Biochemist: The target is bacterial ferrous iron transport protein A.

Target sequence: MRIQMTTLKELPVGGKALIRKVGGNPVLKKRLLIMGVVPGTRVSVDNVAPLGDPIDIALKGFHLSLRKEEAEFIEVEVL

Starting antibody Fv: VH: QVQLQQPGSELVRPGASVKLSCKASGYIYTNYYMHWVKQRPGQGLEWIGNILTGNGNTNYNEKFKRKATLTVDTSSNTAYMELSSLTSEDSAVYFCTVNQGRYWGQGTSVTVSS VL: DVVMTQTPLSLPVSLGDQASISCRSSQSLVNEFGFNDLHWYLQKPGQSPKLLIYKADNRHSGVPDRFSGSGSGTDFTLKISRVEAEDLGVYFCSQTLQPPYTFGGGTKLEIK

The two are predicted to dock like this:
């Protein structure tokens, strides 16, 4: 089995992944980390609106809506 | 606007095969799960399986594993389901759906005429 | 397979009534994130199913607020606070916790 790396922007609805890296500029990165988007966290994509955002994700105990510009900087290992 | 285009009906003979199409438009993602659902009158809804369009990987309901074959043509953004060895039990409406049930095709009514 | 059992099979109502539909699963639908993988659809005659409620209690975009979902684990309820003519049709619950994904047998909401 090959390890597949992608971003939350590219993960299909219904897909699950493990967060590996949170990038972006320092303001964006801090905001994502404060929202609970941290390396080592399991995540799923529950919905994507027709225009490509918001992207609704589930994390343990809560869910978040992300813009595609936020999701593209969240690197994940596909599970 | 997301649209899943399915032909309205197919009339087929017992023992033959039919290949049903579902063309997605207005959905900007190229890597997504396409699901197929069977509905017979009075029988409710049955999940047949899905296909991940980015790599062609399939998951089948065991009940349909020898009946249905799911494929995709990524160049036309069209998913296909081939139903083989048709019997009257296969007469039903077949829907395609994406985004965990948020968008549905209008369904193809398959009639297997003896 | 997860068996989904809906009651009642037929629910006659007058317009303006409250309606309540039950869905029970043969096992817990709580996923690894703590949410229920239980969904509600309405299918009007001659149409495809339309999503109403996802993950037990979240209204899908554009669904009127007279629809609400509740429940957890194995017992779930869809409520319609004031039935309108456009609400008539067949309601299905479904689970997506584990393949094969399965549907309830349906509840027909119809005029008395």
């Amino acid at each position: 089995m090959r390890i597949q790396m992608t971003t939350l922007k590219e993960l299909p609805v219904g897909g699950k992944a493990l967060i590996r890296k949170v990038g972006g500029n320092p303001v964006l990165k801090k905001r994502l980390l404060i929202m609970g988007v941290v390396p080592g966290t399991r995540v799923s994509v529950d919905n994507v609106a027709p225009l490509g955002d918001p992207i609704d994700i589930a994390l343990k105990g809560f869910h978040l809506s992300l813009r595609k510009e936020e999701a593209e900087f969240i690197e994940v290992e596909v599970l | 606007q997301v649209q899943l285009q399915q032909p309205g009906s197919e009339l087929v003979r017992p023992g033959a095969s039919v290949k049903l199409s579902c063309k997605a438009s207005g959905y900007i993602y190229t890597n997504y799960y396409m699901h197929w659902v069977k509905q017979r009158p009075g029988q409710g809804l049955e999940w047949i399986g899905n296909i991940l369009t980015g790599n062609g990987n399939t998951n089948y309901n065991e009940k349909f594993k020898r009946k249905a074959t799911l494929t995709v043509d990524t160049s036309s953004n069209t998913a296909y389901m081939e139903l083989s060895s048709l019997t009257s039990e296969d007469s039903a409406v077949y829907f395609c759906t994406v985004n965990q049930g948020r968008y549905w095709g209008q369904g193809t009514s398959v009639t297997v005429s003896s | 397979d997860v068996v989904m059992t809906q009651t009642p099979l037929s629910l006659p109502v007058s317009l303006g009534d409250q309606a309540s539909i039950s869905c029970r699963s043969s096992q817990s639908l709580v996923n690894e994130f703590g949410f229920n993988d239980l969904h509600w659809y309405l299918q009007k005659p001659g149409q495809s199913p339309k999503l109403l409620i996802y993950k037990a209690d979240n209204r899908h975009s554009g669904v009127p607020d007279r629809f609400s979902g509740s429940g957890s684990g194995t017992d779930f309820t869809l409520k319609i606070s004031r039935v309108e003519a456009e609400d008539l049709g067949v309601y299905f619950c479904s689970q997506t916790l584990q393949p094969p994904y399965t549907f309830g047998g349906g509840t027909k909401l119809e005029i008395k």

Structural biologist: All the structures and binding outcomes we discuss come from computer prediction, with nothing measured at the bench.

Biochemist: The first trial is H:Arg102Leu, with H: and L: marking the antibody's heavy and light chains, each numbered sequentially. This CDR-H3 arginine hydrogen-bonds to the backbone of target Asp46 and rests against target Asn47. Does the variant gain or lose affinity?

Structural biologist: It is predicted to lose a great deal, and no reliable bound arrangement emerges. Leucine's side chain cannot donate a hydrogen bond, which probably matters beside this polar stretch. The starting design remains the current lead.

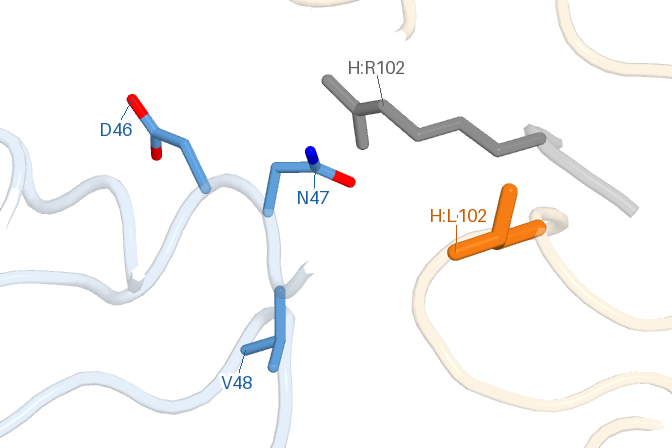
H:Arg102Leu near target Asp46, Asn47 and Val48, with the old side chain gray, the new one orange and target residues blue. Dashes in these pictures mark polar contacts in a single prediction; the text goes by what most predictions agree on, which may be fewer bonds.

Biochemist: Consider H:Ile28Val/H:Tyr29Gly in CDR-H1. The isoleucine touches target Leu51 and Gly52, while the tyrosine lies against Val48 and Gly52 and hydrogen-bonds to the Gly52 backbone. Does the pair raise, lower or preserve binding?

Structural biologist: It lowers predicted binding sharply, leaving the placement uncertain. Removing the tyrosine side chain looks the more drastic edit, but this trial cannot separate them.

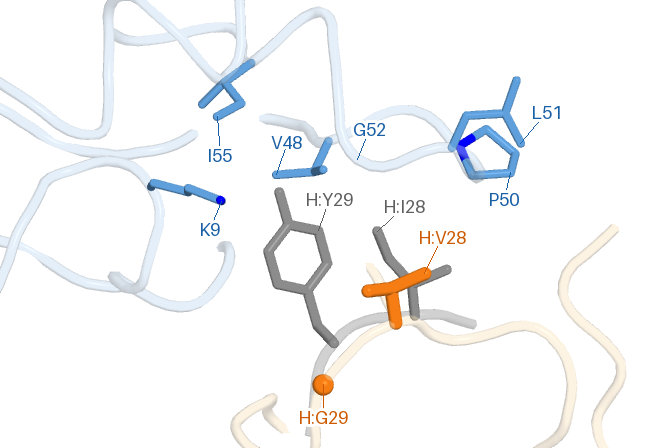
H:Ile28Val/H:Tyr29Gly overlaid on the earlier pose, near target Val48, Leu51 and Gly52.

Biochemist: Is H:Tyr32Phe/L:Phe33Tyr an upgrade? H:Tyr32 only grazes target Pro12. L:Phe33, in CDR-L1, nestles against target Arg42, Val43, Ser44, Ala58, Leu59 and Lys60, and its backbone hydrogen-bonds with that of Gly61.

Structural biologist: No, a large predicted downgrade, without a trustworthy complex to inspect. One ring loses a hydroxyl and the other gains one. I suspect the more enclosed light-chain position, though either could be responsible.

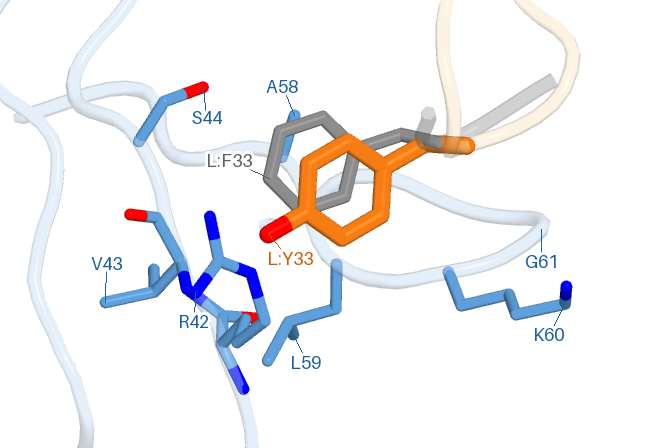
L:Phe33Tyr overlaid on the earlier pose, near target Arg42 to Ser44 and Ala58 to Gly61.

Biochemist: H:Arg102Lys/H:Tyr103Asn alters the arginine beside target Asp46 and Asn47, plus a tyrosine that skims target Pro50. Is affinity gained or lost?

Structural biologist: Much is lost in the prediction, and the binding position is unresolved. Lysine keeps the charge but lacks the reach and hydrogen-bonding geometry of arginine's guanidinium group. Losing the neighboring ring may also contribute.

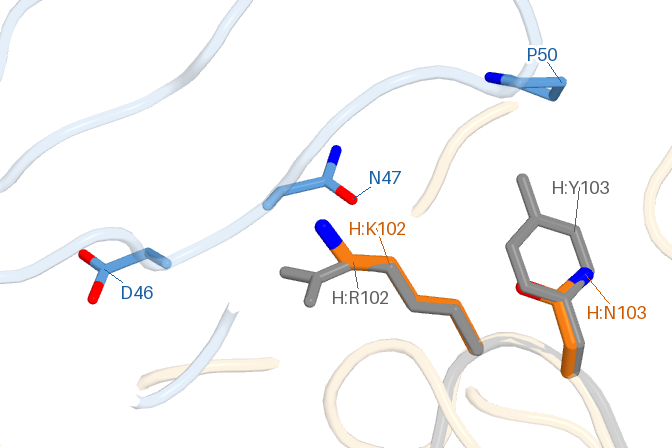
H:Arg102Lys/H:Tyr103Asn overlaid on the earlier pose, near target Asp46, Asn47 and Pro50.

Biochemist: Take H:Tyr27Ala. That CDR-H1 tyrosine hardly reaches target Val13. What happens to binding?

Structural biologist: Computed binding falls steeply, with no dependable docking. Such a faint contact doesn't explain that. The ring may support the shape of CDR-H1, which alanine would be too small to do.

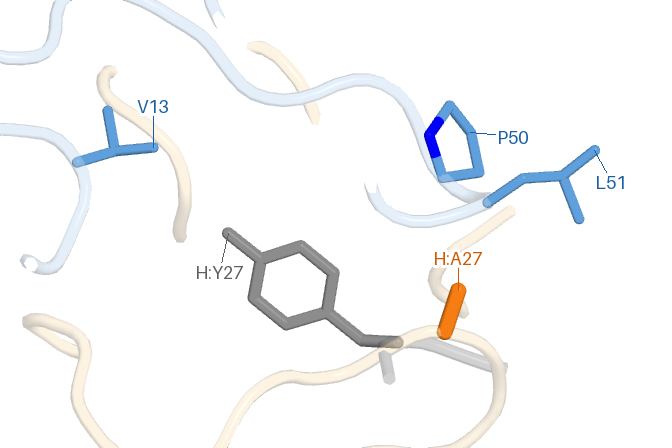
H:Tyr27Ala overlaid on the earlier pose, near target Val13, Pro50 and Leu51.

Biochemist: Would H:Tyr29Gly alone be an upgrade? It removes the side chain lying against target Val48 and Gly52.

Structural biologist: No, a severe downgrade in the model, again with no clear placement. So this edit is harmful even without H:Ile28Val. Glycine probably leaves a gap and loosens the loop.

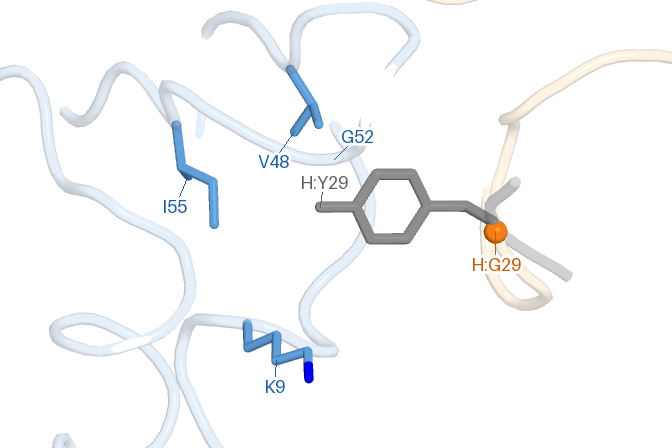
H:Tyr29Gly overlaid on the earlier pose, near target Lys9, Val48, Gly52 and Ile55.

Biochemist: L:Phe33Gln replaces the ring sitting across target Arg42 to Ser44 and Ala58 to Lys60. Does it gain or lose affinity?

Structural biologist: It is expected to lose heavily, and yields no convincing complex. A flexible, polar glutamine presumably cannot reproduce the fit of a flat, nonpolar ring. The starting design is still the current lead.

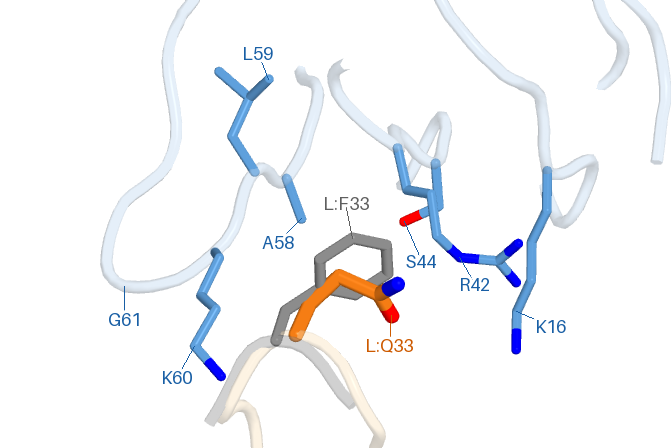
L:Phe33Gln overlaid on the earlier pose, near target Arg42, Ser44 and Ala58 to Gly61.

Biochemist: Consider H:Ile28Val/L:Gly34Asp. The isoleucine touches target Leu51 and Gly52, and the CDR-L1 glycine has no lasting target contact. Does binding rise, fall or hold?

Structural biologist: It is predicted to rise, and this becomes the current lead. L:Asp34 lies against target Lys60 and forms a salt bridge with it, while the L:Glu32 backbone gains a hydrogen bond to that lysine. H:Val28 keeps the Leu51 contact and makes a backbone-to-backbone hydrogen bond with Pro50. Nearby, H:Tyr27 settles against Pro50 and H:Tyr29 leaves Gly52. Charge pairing and a repositioned CDR-H1 are both plausible causes, so neither edit gets sole credit.

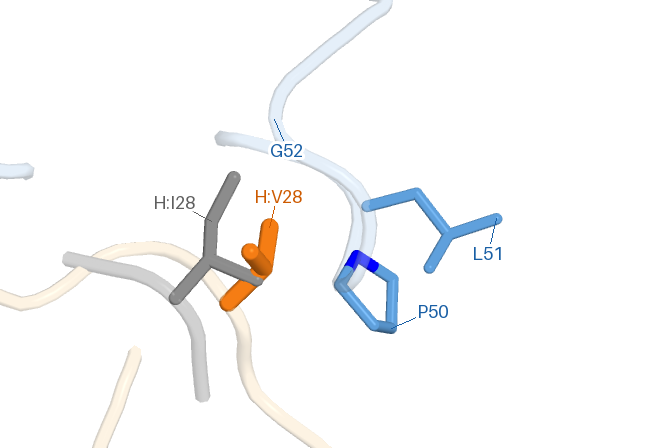
H:Ile28Val near target Pro50, Leu51 and Gly52.

Biochemist: In this design H:Tyr29 touches target Pro12 and Val48 and hydrogen-bonds to the backbone of Glu10 and Leu11. Is H:Tyr29Arg an upgrade?

Structural biologist: Yes, a predicted upgrade, and the new current lead. The arginine hydrogen-bonds to the backbone of target Lys9 and Leu11 and still leans on Val48. Its long stem likely supplies the packing that glycine could not, while its tip suits exposed backbone carbonyls. The gain comes even though H:Tyr27 and H:Val28 lose their interactions with Pro50.

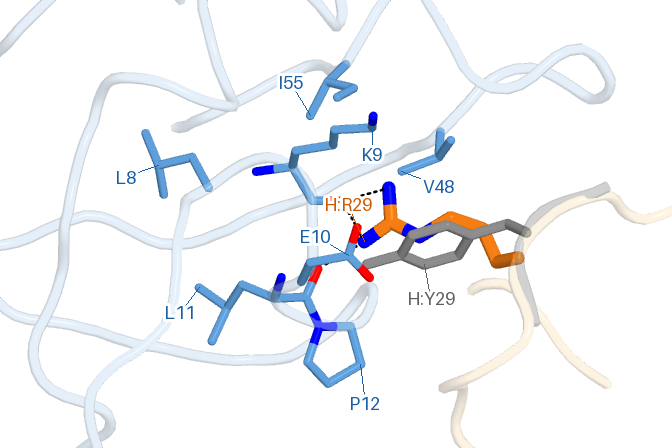
H:Tyr29Arg near target Lys9, Glu10, Leu11, Pro12 and Val48.

Biochemist: H:Tyr27 now just brushes target Val13 and Val48. Does H:Tyr27Phe gain or lose affinity?

Structural biologist: It gains predicted affinity and takes over as the current lead. The phenylalanine stacks against target Pro50, and the H:Val28 backbone bond to Pro50 returns. Unlike alanine, it keeps the ring, and shedding the hydroxyl may let that ring seat better against the nonpolar proline.

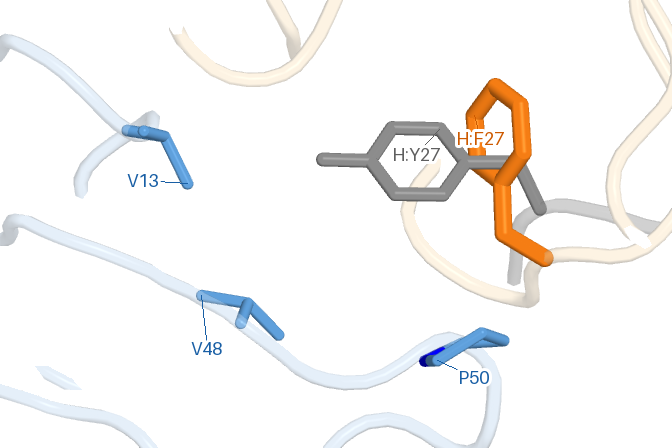
H:Tyr27Phe near target Val13, Val48 and Pro50.

Biochemist: Consider H:Leu52Tyr in CDR-H2, where the leucine rests on target Pro12. Does it raise, lower or preserve binding?

Structural biologist: It lowers modelled binding, so the current lead stays. Tyrosine still covers Pro12, but H:Phe27 comes off Pro50. The bulkier side chain may nudge the heavy chain out of position.

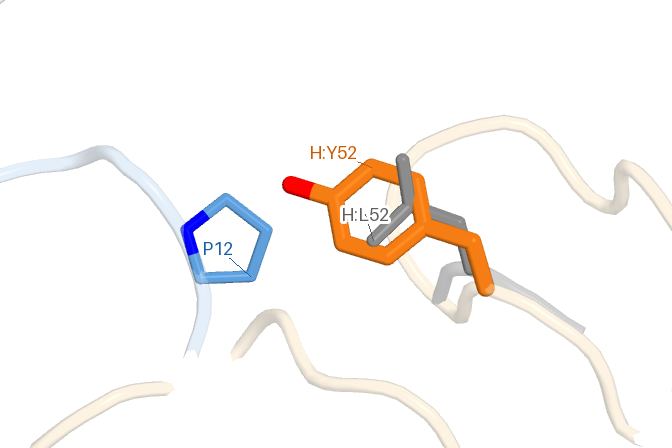
H:Leu52Tyr beside target Pro12.

Biochemist: H:Leu52Val/L:Phe35Val changes that same leucine on Pro12 and a CDR-L1 ring touching target Ala58, Gly61 and Phe62. Is it an upgrade?

Structural biologist: No, a major computed downgrade. Neither valine keeps a consistent hold on the target. L:Phe33 picks up target Lys16 but gives up Lys60 and its backbone bond with Gly61. Both replacements seem too short, though I can't divide the blame.

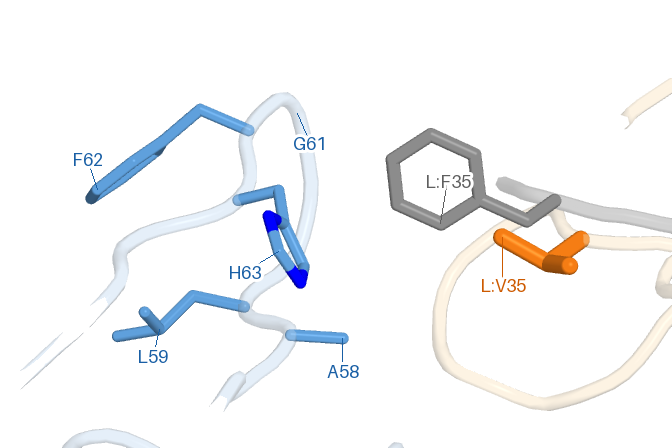
L:Phe35Val near target Ala58, Gly61 and Phe62.

Biochemist: And H:Leu52Gly alone, removing the side chain that meets target Pro12: is affinity gained or lost?

Structural biologist: The prediction is a large loss. Glycine has no stable contact, H:Asn31 meets Pro12 instead, and H:Phe27 loses Pro50. Together with the tyrosine and valine results, this suggests a site that suits leucine's size.

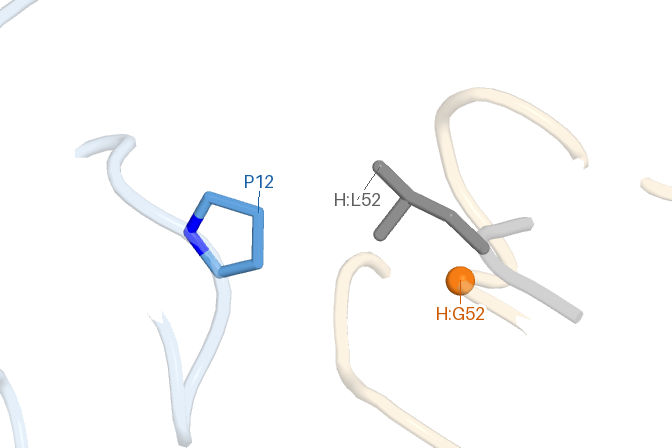
H:Leu52Gly beside target Pro12.

Biochemist: Take H:Arg102Tyr, at the arginine that bonds to the target Asp46 backbone and touches Asn47. Does binding go up or down?

Structural biologist: Far down, as predicted here. Tyrosine keeps the Asn47 contact but not the hydrogen bond, and H:Gln100 loses target Val13. With the leucine and lysine variants also faring poorly, I infer that arginine's particular combination of length, charge and hydrogen bonding matters.

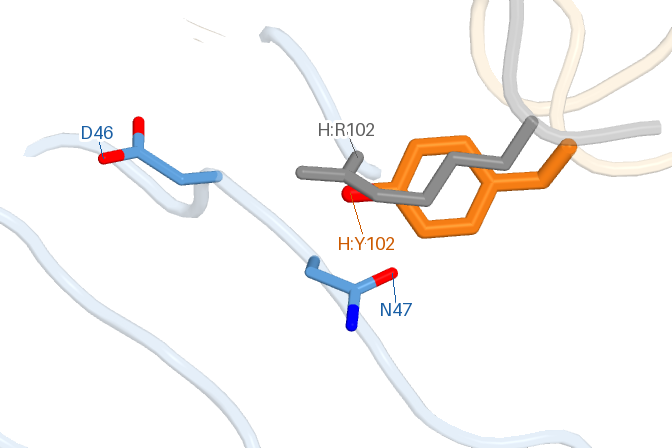
H:Arg102Tyr near target Asp46 and Asn47.

Biochemist: Is L:Phe33Tyr on its own an upgrade to the current lead? The phenylalanine still spans target Arg42 to Ser44 and Ala58 to Lys60, with its backbone bonded to Gly61.

Structural biologist: No, a steep predicted downgrade. Yet the tyrosine retains those contacts and adds a hydrogen bond to the target Val43 backbone, while the distant H:Phe27 slips off Pro50. The contacts don't readily explain so large a drop. Accommodating the hydroxyl may cost more than its bond returns.

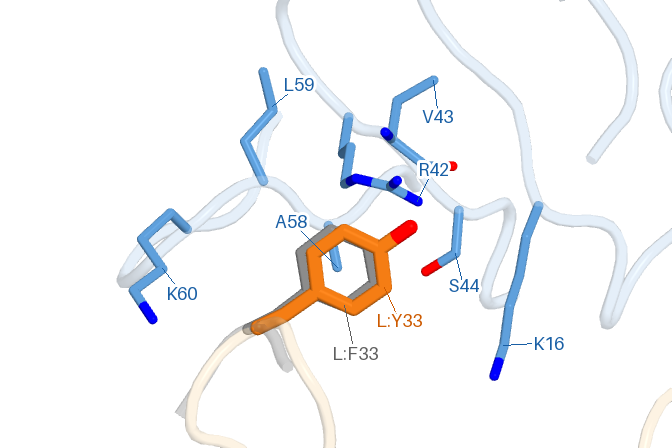
L:Phe33Tyr near target Arg42, Val43, Ser44 and Ala58 to Lys60.

Biochemist: H:Gly26His changes a CDR-H1 glycine that only skims target Pro50. Does it gain or lose affinity?

Structural biologist: It loses predicted affinity. Histidine makes no firmer contact, and both the H:Phe27 packing and the H:Val28 backbone bond with Pro50 disappear. Glycine may permit a backbone turn that positions those neighbors. The current lead stays.

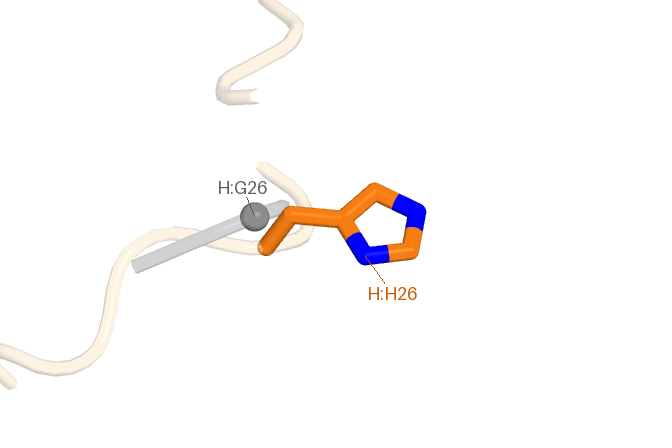
H:Gly26His, with no target residue close enough to be drawn.

Biochemist: Which design comes out best overall?

Structural biologist: The one carrying H:Tyr27Phe/H:Ile28Val/H:Tyr29Arg/L:Gly34Asp. It is predicted to bind far better than the starting design, with a confidently modelled interface.

Final sequence: VH: QVQLQQPGSELVRPGASVKLSCKASGFVRTNYYMHWVKQRPGQGLEWIGNILTGNGNTNYNEKFKRKATLTVDTSSNTAYMELSSLTSEDSAVYFCTVNQGRYWGQGTSVTVSS VL: DVVMTQTPLSLPVSLGDQASISCRSSQSLVNEFDFNDLHWYLQKPGQSPKLLIYKADNRHSGVPDRFSGSGSGTDFTLKISRVEAEDLGVYFCSQTLQPPYTFGGGTKLEIK

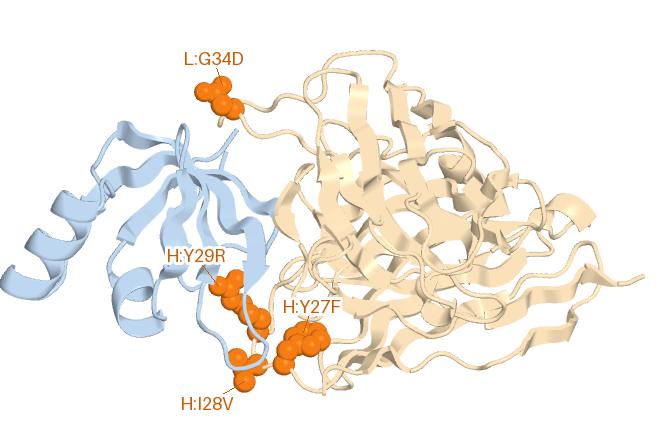
The whole final complex, with the target pale blue, the binder pale orange and side chains that differ from the start as orange spheres.

Biochemist: So what does this target want from a binder?

Structural biologist: On the heavy chain, the predictions favor phenylalanine at H:27 against target Pro50, a long hydrogen-bond donor at H:29 reaching the Lys9 and Leu11 backbone, leucine at H:52 on Pro12, and arginine at H:102 beside Asp46 and Asn47. Valine at H:28 fits against Leu51, although its own benefit is never isolated.

On the light chain, they favor phenylalanine at L:33, across the target strand around Val43 and the stretch around Leu59. The best design also keeps a ring at L:35 by Phe62 and pairs charges: L:Glu32 with target Lys16 and Arg42, L:Asp34 with Lys60, and L:Lys55 with Asp46. None of those light-chain partners is tested singly. Further support comes from untested H:Val2 on Pro50, H:Tyr33 on Pro12, H:Gln100 on Val13, and H:Asn99, which hydrogen-bonds to Asn47 and the Val48 backbone.

The predictions argue against stripping the side chains at H:27, H:29 or H:52, enlarging H:Gly26 or H:Leu52, replacing H:Arg102, or adding polarity at L:33, even when that brings an extra hydrogen bond.